# Mutating a minibinder against a Subtercola boreus aldehyde dehydrogenase domain protein

The target is an aldehyde dehydrogenase domain-containing protein from Subtercola boreus. Its site combines a hydrophobic surface of strands and loops with a rim of acidic side chains and exposed backbone.

Target sequence: MWRQTSASHLKATFRRIASLLLTNLHGDTAAAEFESFAHTSTELGESSTAVILGQLVISTPRPVGTALIVSAPSCDPRTVVENVAAALAARNCVELALFEQPEPALAAMIEALRQALPTGVFRVLSEQTGWGGRGPETAIVILTPDHSFLNDQPWVRSDATSNRRALISFYSRFENVPVLL

Starting binder sequence: NRRFRSAFRFMVGALSPADKKKLKSNLIKKFRRKGMEDEAEELRASEGTDEELVSFMIVAFVLN

A model of the two together, with the target as the first chain:
Amino acid sequence: MWRQTSASHLKATFRRIASLLLTNLHGDTAAAEFESFAHTSTELGESSTAVILGQLVISTPRPVGTALIVSAPSCDPRTVVENVAAALAARNCVELALFEQPEPALAAMIEALRQALPTGVFRVLSEQTGWGGRGPETAIVILTPDHSFLNDQPWVRSDATSNRRALISFYSRFENVPVLL
Amino acid sequence: NRRFRSAFRFMVGALSPADKKKLKSNLIKKFRRKGMEDEAEELRASEGTDEELVSFMIVAFVLN
């Protein structure tokens, strides 16, 4: 299952996606993104020590479950690629909803993901797929040209949105276990 | 679903006028493809305010 994939398998999968993209005329930018996320994902899934509200905790990132990513009209395809890659790097399944035919760069990513990922990890929602009936393990994400929305909260993308670790964390929940002495 | 209504308000509020027109056109086409002619005609005749678009998106994507 993708949510349980090892760090090494995640990295290898992202590098395979990047390799597939490099064979596509429109794939160079997306390939660079997946290669960069492969580097960033090295520590994803590992526990770390943190101080939260004055308490020492062991903090472990976990997937939310499924990211339903809705790309608004006129959203930059690079923003979509970056967010899909980050959601996958956080070990979520991804469902992508588009209102327009994907631009060639986005179409290249979709093709590469379909080839490289196990069945059920990534799909583009069809006209027939209803979005209702989704529980709390589905994060609803809206991408617009300048903004993102996650779980009923708007979020303004800053100049720091190129920080890939922060974007992976955007698609993660954190289990925090107090250190007891 | 309140979560979808909040999400759609965010999306529609961030759209340019041209993208709102595009969204309206795409929703009308979707209703017609699904045989929802009453909804398609109601939307076509509407002024396409933000709240109207949000409500039709709920019908099209959440309640279908």
């Amino acid at each position: 299952m993708w949510r349980q994939t090892s760090a090494s398998h995640l990295k290898a999968t992202f590098r395979r996606i990047a390799s597939l993209l490099l064979t596509n005329l429109h794939g160079d930018t997306a390939a660079a993104e997946f290669e960069s996320f492969a580097h960033t994902s090295t520590e994803l899934g590992e526990s770390s020590t943190a101080v939260i509200l004055g308490q020492l905790v062991i903090s472990t990132p976990r997937p939310v479950g499924t990211a339903l990513i809705v790309s608004a009209p006129s959203c930059d395809p690079r923003t979509v690629v970056e967010n899909v890659a980050a959601a996958l790097a956080a070990r979520n399944c991804v469902e992508l909803a588009l209102f327009e035919q994907p631009e060639p760069a986005l179409a290249a990513m979709i093709e590469a993901l379909r080839q490289a990922l196990p069945t059920g990890v990534f799909r583009v929602l069809s006209e027939q797929t209803g979005w209702g009936g989704r529980g709390p393990e589905t994060a609803i994400v809206i991408l617009t040209p300048d903004h993102s929305f996650l779980n009923d909260q708007p979020w303004v993308r800053s100049d720091a949105t190129s920080n890939r670790r922060a974007l992976i964390s955007f698609y993660s929940r954190f289990e925090n276990v107090p250190v007891l002495l | 679903n309140r979560r979808f209504r909040s999400a759609f308000r965010f999306m529609v509020g961030a759209l340019s006028p041209a993208d709102k027109k595009k969204l309206k056109s795409n929703l009308i086409k979707k209703f017609r493809r699904k045989g929802m002619e009453d909804e398609a005609e109601e939307l076509r005749a509407s002024e396409g305010t933000d709240e109207e678009l949000v409500s039709f998106m709920i019908v099209a994507f959440v309640l279908n």

Every structure and binding outcome described here comes from computation, not measurement.

The binder has 64 residues, so any higher number below belongs to the target. The binder's first helix lies across Leu68, Trp131, Ile140, Ile142 and Phe149. Its second runs past Pro73, Ser74, Phe99, Glu100 and Glu127, and its fourth meets Phe99 and Trp131. Each mutant is built on and compared with the incumbent, the best design so far, which is initially the starting binder.

## 1. Arg3→Glu + Ser6→Lys + Ala7→Ile

The binder's Arg3 hydrogen-bonds to the target's Asn151 and the backbone of Gly135 and Thr138, while resting on Ile140. Ser6 grazes Phe149 and Asp152, and Ala7 sits against Ile142 and Phe149.

Set against the incumbent, this mutant is predicted to be a far weaker binder. The pose shifts, leaving Glu3 against Arg134, Ile7 on Ile140 and Lys6 just brushing Asp152. Glutamate cannot donate arginine's hydrogen bonds, and the bulkier Ile7 may displace the helix.

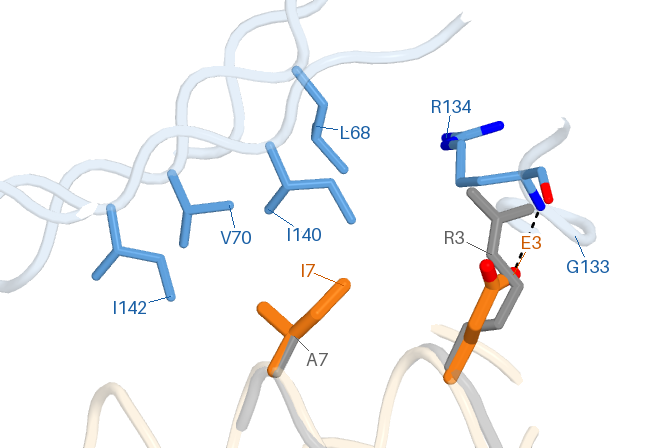
Arg3→Glu and Ala7→Ile near Arg134, Ile140 and Ile142, with the old binder overlaid on the new pose, old side chains gray, new ones orange and target residues blue. These views use one predicted model apiece and draw its polar contacts as dashes; the text counts only contacts that most of the models share.

## 2. Phe8→Tyr + Asp19→Lys

Phe8 lies against the target's Trp131, while Asp19 touches Pro73 and hydrogen-bonds to Ser74.

With these mutations in place, predicted engagement is far worse than the incumbent's. No reliable pose emerges. The charge reversal could break the bond to Ser74, or the added hydroxyl could fit poorly beside Trp131.

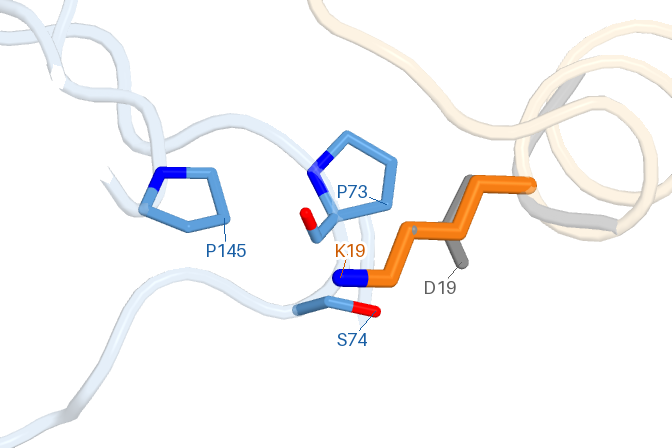
Asp19→Lys near Pro73, Ser74 and Pro145, overlaid on the earlier pose.

## 3. Phe10→Tyr + Leu15→Lys + Lys30→Phe

Phe10 covers the target's Ile142, His147, Ser148, Phe149 and Pro154. Leu15 skims Ala72 and Pro73, and Lys30 holds Glu127 through a salt bridge and a backbone hydrogen bond.

Predicted binding after these mutations is much weaker, and the binder cannot be placed with confidence. Phenylalanine can make neither polar interaction with Glu127, which is one plausible cause.

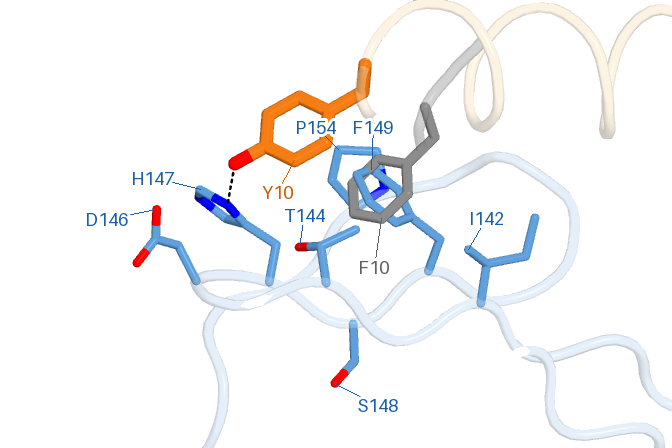
Phe10→Tyr beside Ile142, His147, Phe149 and Pro154.

## 4. Phe10→Leu + Met57→Trp

Phe10 occupies the patch around the target's Phe149, and Met57, in the fourth helix, leans on Phe99.

This mutant is expected to bind far more weakly than the incumbent. Its position on the target is uncertain. A rigid indole may not fit where flexible methionine does, though the change at position 10 could also contribute.

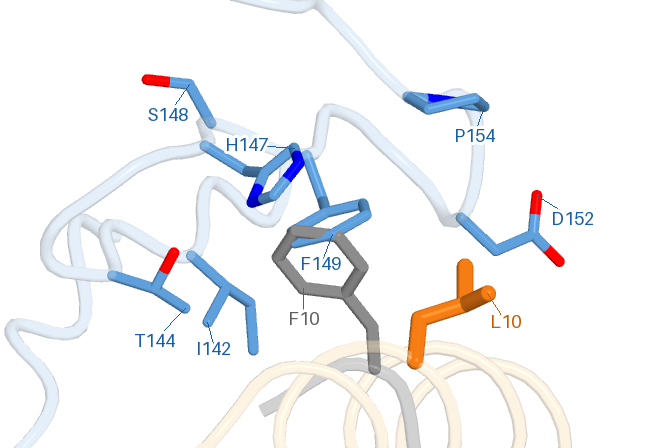
Phe10→Leu beside Ile142, His147 and Phe149.

## 5. Asn1→Leu + Arg3→Leu

Asn1 only brushes the target's Arg134, whereas Arg3 bonds to Gly135, Thr138 and Asn151.

With both leucines in place, the target is engaged far worse in the model. Leu1 finds no stable partner, and Leu3 rests against Asp152 without hydrogen bonding. Since Asn1 offers so little contact, losing the arginine is the likelier cause.

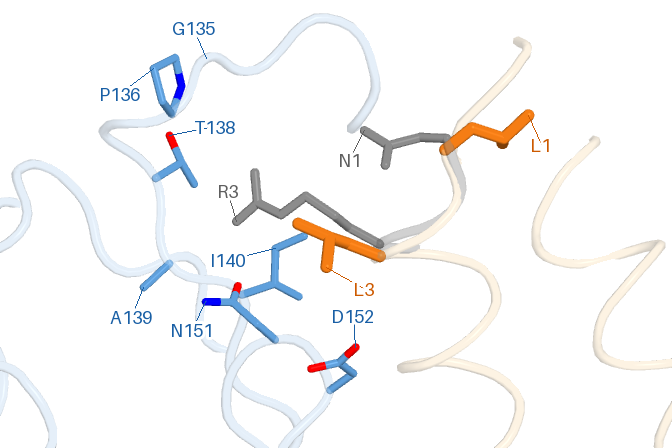
Arg3→Leu and Asn1→Leu with Gly135, Thr138, Asn151 and Asp152.

## 6. Arg3→Tyr + Phe4→Trp

Next to Arg3 and its polar network, Phe4 nestles among the target's Leu68, Trp131 and Ile140.

Computed binding after this pair is weaker. Trp4 keeps the same hydrophobic partners, and Asn1 gains a hydrogen bond to the backbone of Arg134. Tyr3, however, merely lies against Asn151 and Asp152, which again suggests a cost to losing arginine's hydrogen bonds.

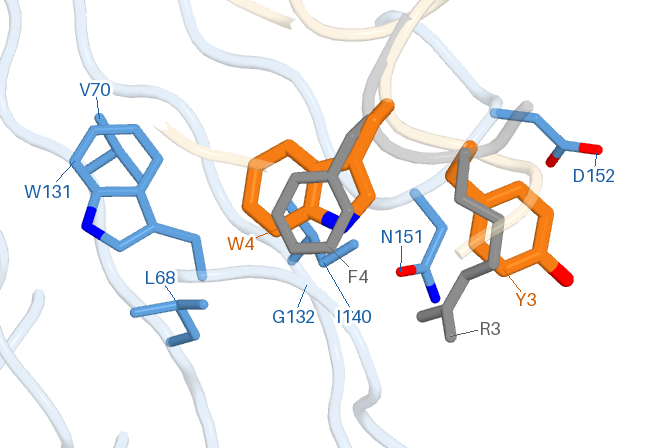
Arg3→Tyr and Phe4→Trp with Leu68, Trp131, Ile140, Asn151 and Asp152.

## 7. Leu15→Lys + Lys30→Gln

Leu15 sits in a loop at the edge of the target's Ala72 and Pro73, and Lys30 pairs with Glu127.

Compared with the incumbent, this mutant is a far weaker predicted binder, with no dependable pose. Glutamine can donate hydrogen bonds but lacks the charge for a salt bridge. Mutant 3 also carries Lys15, so that residue remains a suspect too.

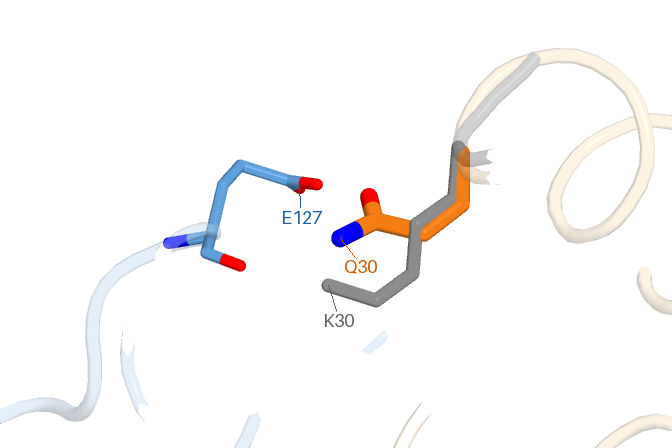
Lys30→Gln beside Glu127, overlaid on the earlier pose.

## 8. Arg3→Phe + Phe10→Tyr + Phe61→Arg

Arg3 bonds to the target's Gly135, Thr138 and Asn151, and Phe10 lies by Phe149. Phe61 spans Phe99 and Trp131 and shares a backbone hydrogen bond with the latter.

With these mutations, modelled engagement is far worse than the incumbent's, and no trustworthy complex forms. Removing a donor from a polar site and putting charge among aromatic rings could both be costly.

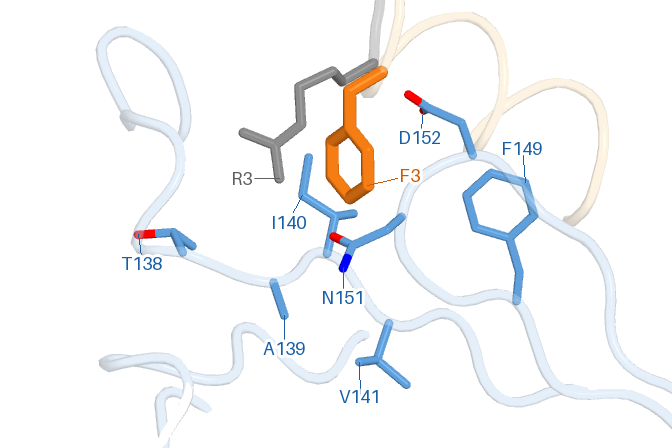
Arg3→Phe near Thr138, Ile140 and Asn151, overlaid on the earlier pose.

## 9. Asp19→Leu + Val62→Lys

Asp19 meets the target's Pro73 and Ser74, and Val62 only just reaches Gly132.

Predicted binding after this pair is much weaker. Neither new side chain settles against the target, the pose moves, and Arg3 loses its bond to Asn151. Leucine cannot hydrogen-bond to Ser74, which may help explain the slip.

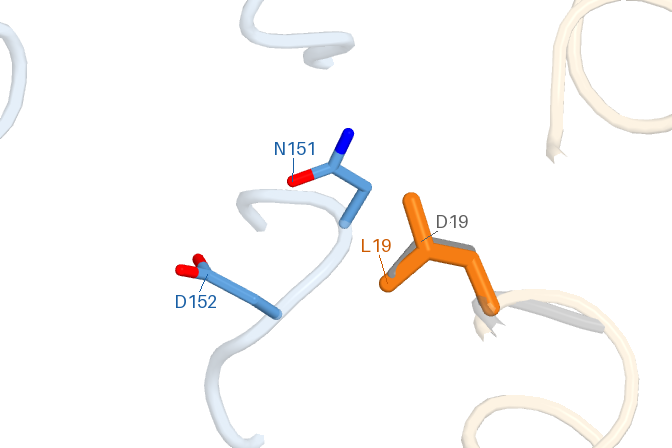
Asp19→Leu with Asn151 and Asp152, the old binder overlaid on the new pose.

## 10. Phe10→Ile + Met11→Trp

Phe10 spreads from the target's Ile142 to Pro154, and Met11 fits among Ala72, Phe99 and Ile142.

This mutant is computed to be a weaker binder than the incumbent. Ile10 touches Phe149 and Asp152. Trp11 keeps methionine's partners and adds Pro73 and Ser71, hydrogen-bonding to the serine's backbone. Yet Ala7 leaves Phe149 and Leu23 leaves Phe99, so the indole may gain contacts at its neighbors' expense.

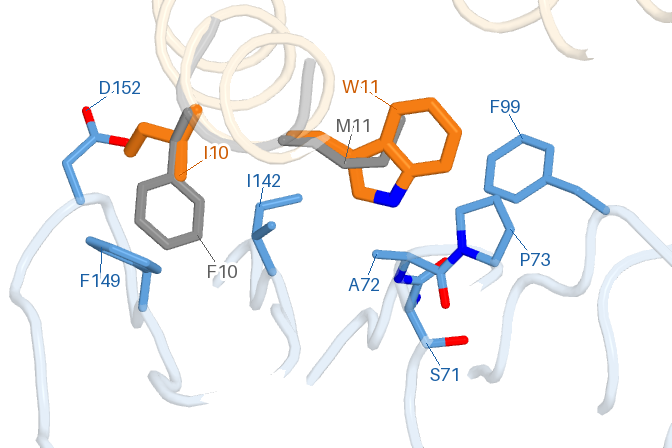
Met11→Trp and Phe10→Ile with Ser71, Ala72, Phe99, Ile142 and Phe149.

## 11. Ala7→Tyr + Phe10→His + Asn64→Leu

Ala7 and Phe10 share the target's Ile142 and Phe149, while the terminal Asn64 grazes Gly130.

With these mutations in place, the target is expected to be engaged far worse. Tyr7 reaches Ile140, Ile142 and Asp152 and hydrogen-bonds to Asn151, His10 bonds to Asp152, and Leu64 makes no lasting contact. Arg3 loses Asn151, and Lys30 loses its salt bridge. The large tyrosine may be competing with Arg3 and disturbing the fit.

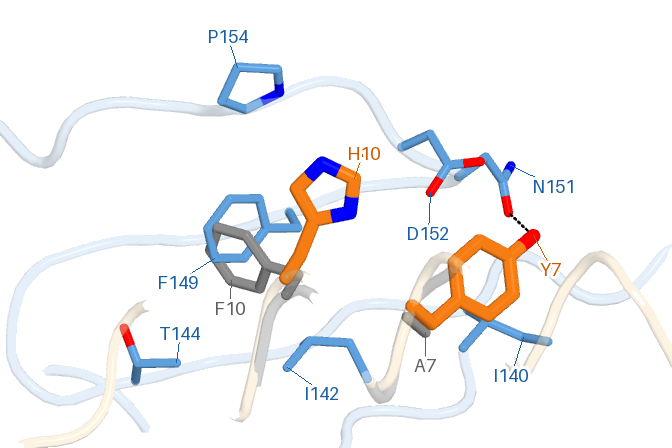
Phe10→His and Ala7→Tyr with Ile142, Phe149, Asn151 and Asp152.

## 12. Lys22→Phe + Val62→Ile

Lys22, in the second helix, forms a salt bridge with the target's Glu100. Val62 lies at the fringe of Gly132.

Predicted binding after this pair is stronger, and the mutant becomes the incumbent. Phe22 rests against Pro73, Phe99 and Glu100, while Ile62 reaches Trp131 and Gly132. Added hydrophobic contact apparently outweighs the lost salt bridge, though neither mutation can be credited alone.

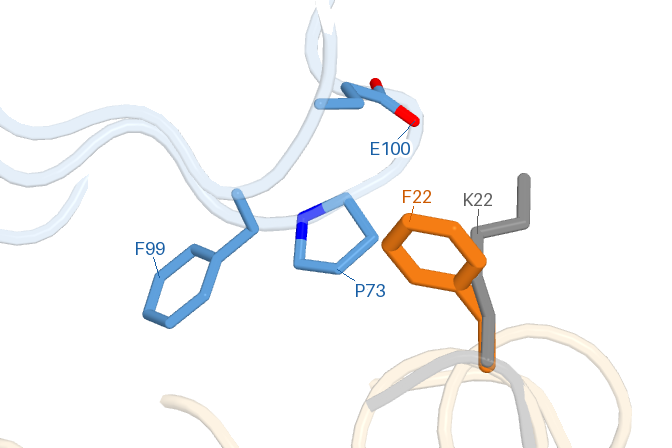
Lys22→Phe beside Pro73, Phe99 and Glu100.

## 13. Phe10→Lys + Phe22→Lys + Lys34→Arg

Phe10 covers the target's Phe149 patch, Phe22 lies on Pro73, Phe99 and Glu100, and Lys34 skims Glu127.

Set against the incumbent, this mutant is a stronger predicted binder and replaces it, carrying Ile62 along. Lys10 lies against Phe149 and Asp152. The restored Lys22 now touches Pro73 and hydrogen-bonds to Ser74, while Arg34 stays marginal. Ala14 gains His147, Leu15 gains Thr144 and Leu23 gains Pro73, although Ala7 leaves Phe149, Asp19 leaves Pro73 and Asn26 loses its bond to the Phe99 backbone.

Lysine may suit position 10 because its hydrocarbon stem can lie on a ring with its charge near an acid. No salt bridge is seen there, however, and the gain belongs to the whole combination.

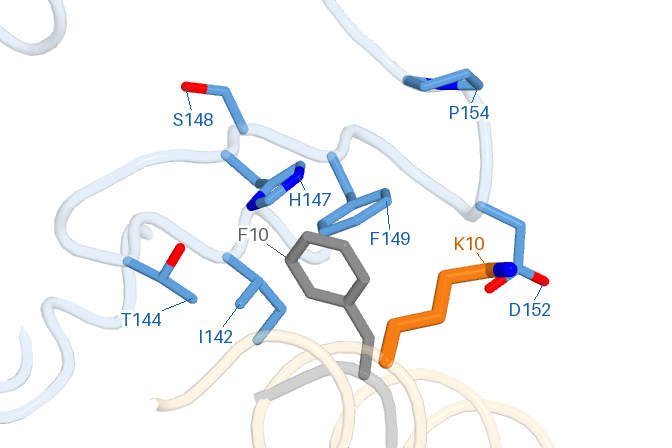
Phe10→Lys beside His147, Phe149 and Asp152.

## 14. Asn1→Met + Glu39→Lys + Ile62→Val

Neither Asn1 nor Glu39, in the third helix, has a consistent target partner. Ile62 rests on Trp131.

With these mutations, the target is predicted to be engaged about as well as by the incumbent, which stays. Met1 and Lys39 remain free, and Val62 only brushes Trp131 and Gly132. Isoleucine's extra contact seems to matter little in this background.

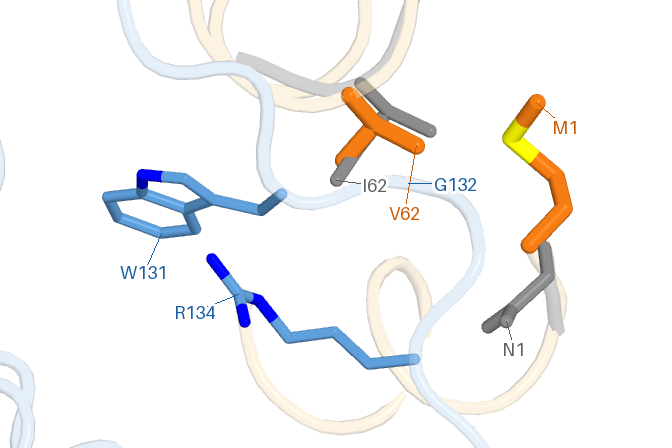
Ile62→Val and Asn1→Met with Trp131, Gly132 and Arg134.

## 15. Ala7→Ile + Asn26→Tyr

Ala7 faces the target's Ile142, and Asn26 lies against Phe99.

Modelled binding after this pair is much weaker. Tyr26 stays on Phe99, and Ile7 extends to Ile140 and Asn151. Despite some new contacts elsewhere, Phe4 loses Leu68, Ala14 loses His147 and Leu23 loses Pro73. As in mutants 1 and 11, bulk at position 7 may keep the first helix from seating closely.

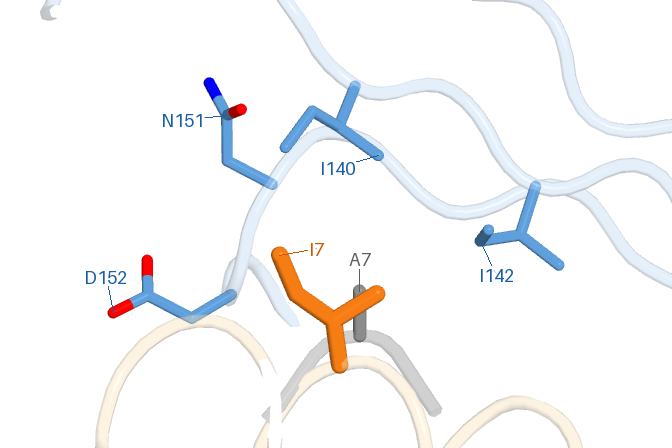
Ala7→Ile beside Ile140, Ile142 and Asn151.

## 16. Asp19→Ser + Lys22→Gln + Lys30→Leu

Asp19 and Lys22 both hydrogen-bond to the target's Ser74, with Lys22 also touching Pro73. Lys30 grips Glu127.

This mutant is expected to bind far more weakly than the incumbent. Ser19 hardly reaches the target, Gln22 keeps only Pro73, and Leu30 has no regular partner. Asn26 regains its bond to the Phe99 backbone, but the second helix has lost polar anchors at both ends, the probable cause. Here Lys30 is replaced without any change at Leu15.

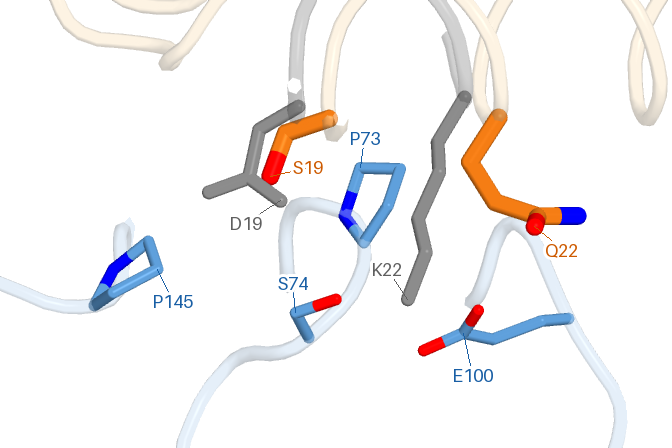
Lys22→Gln and Asp19→Ser near Pro73, Ser74 and Glu100.

## 17. Phe4→Leu + Ser6→Pro + Ile62→Arg

Phe4 sits among the target's Leu68, Trp131 and Ile140, Ser6 now hydrogen-bonds to Asp152, and Ile62 touches Trp131.

With these mutations in place, computed engagement is far worse than the incumbent's. Leu4 retains only Trp131, Arg62 grazes it, and Pro6 loses contact. Phe8 moves from Trp131 to Val70, and Ala14 leaves Thr144 and His147. Leucine probably underfills the hydrophobic patch, while proline may distort the helix.

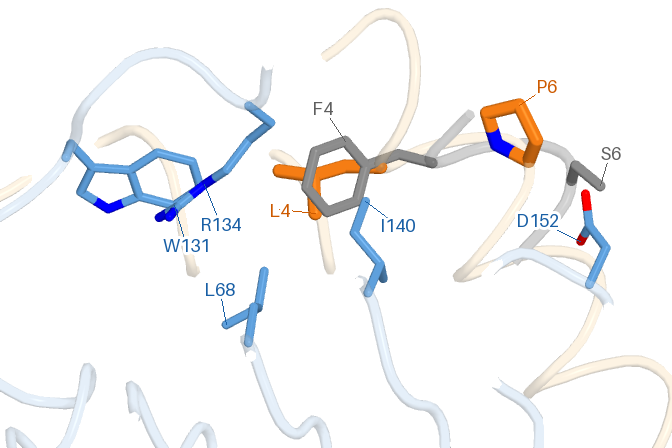
Phe4→Leu and Ser6→Pro with Leu68, Trp131, Ile140 and Asp152.

## The best design and what the target favors

Mutant 13 is the best design overall, with a confidently modelled interface and far stronger predicted binding than the start. Its net changes are Phe10→Lys + Lys34→Arg + Val62→Ile.

Final binder sequence: NRRFRSAFRKMVGALSPADKKKLKSNLIKKFRRRGMEDEAEELRASEGTDEELVSFMIVAFILN

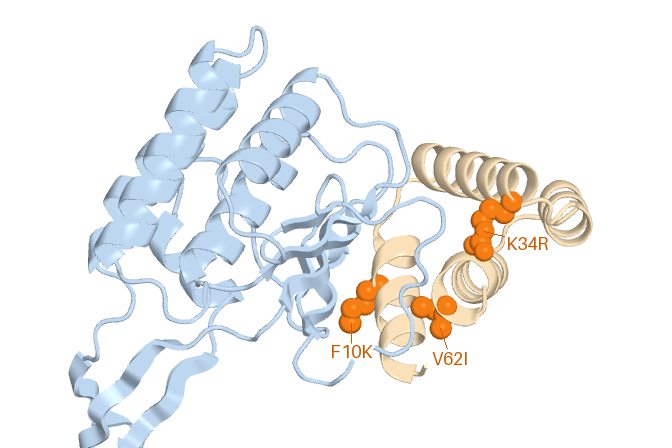
The final complex, with the target pale blue, the binder pale orange and side chains that differ from the start as orange spheres.

Because mutations always come in groups, preferences at single positions are inferences. The predictions favor a hydrophobic center on the binder: Phe4 against Leu68, Trp131 and Ile140, Phe8 on Trp131, and Phe61 across Trp131 and Phe99. Met11, Leu23 and Met57 complete the cover of Phe99, and a small Ala7 fits against Ile142.

Around that center, they favor Arg3 donating hydrogen bonds to Gly135, Thr138 and Asn151, Asp19 bonding to Ser74, and positive Lys30 and Arg33 facing Glu127. Position 10 need not be aromatic, as the best design has lysine beside Phe149 and Asp152. Position 22 accepts lysine or phenylalanine, and position 62 valine or isoleucine.

The predictions disfavor replacing Arg3, Asp19 or Lys30, enlarging Ala7, putting tryptophan at 11 or 57, and placing proline in the first helix. New contacts at a mutated position often accompany weaker predicted binding when established ones are lost elsewhere.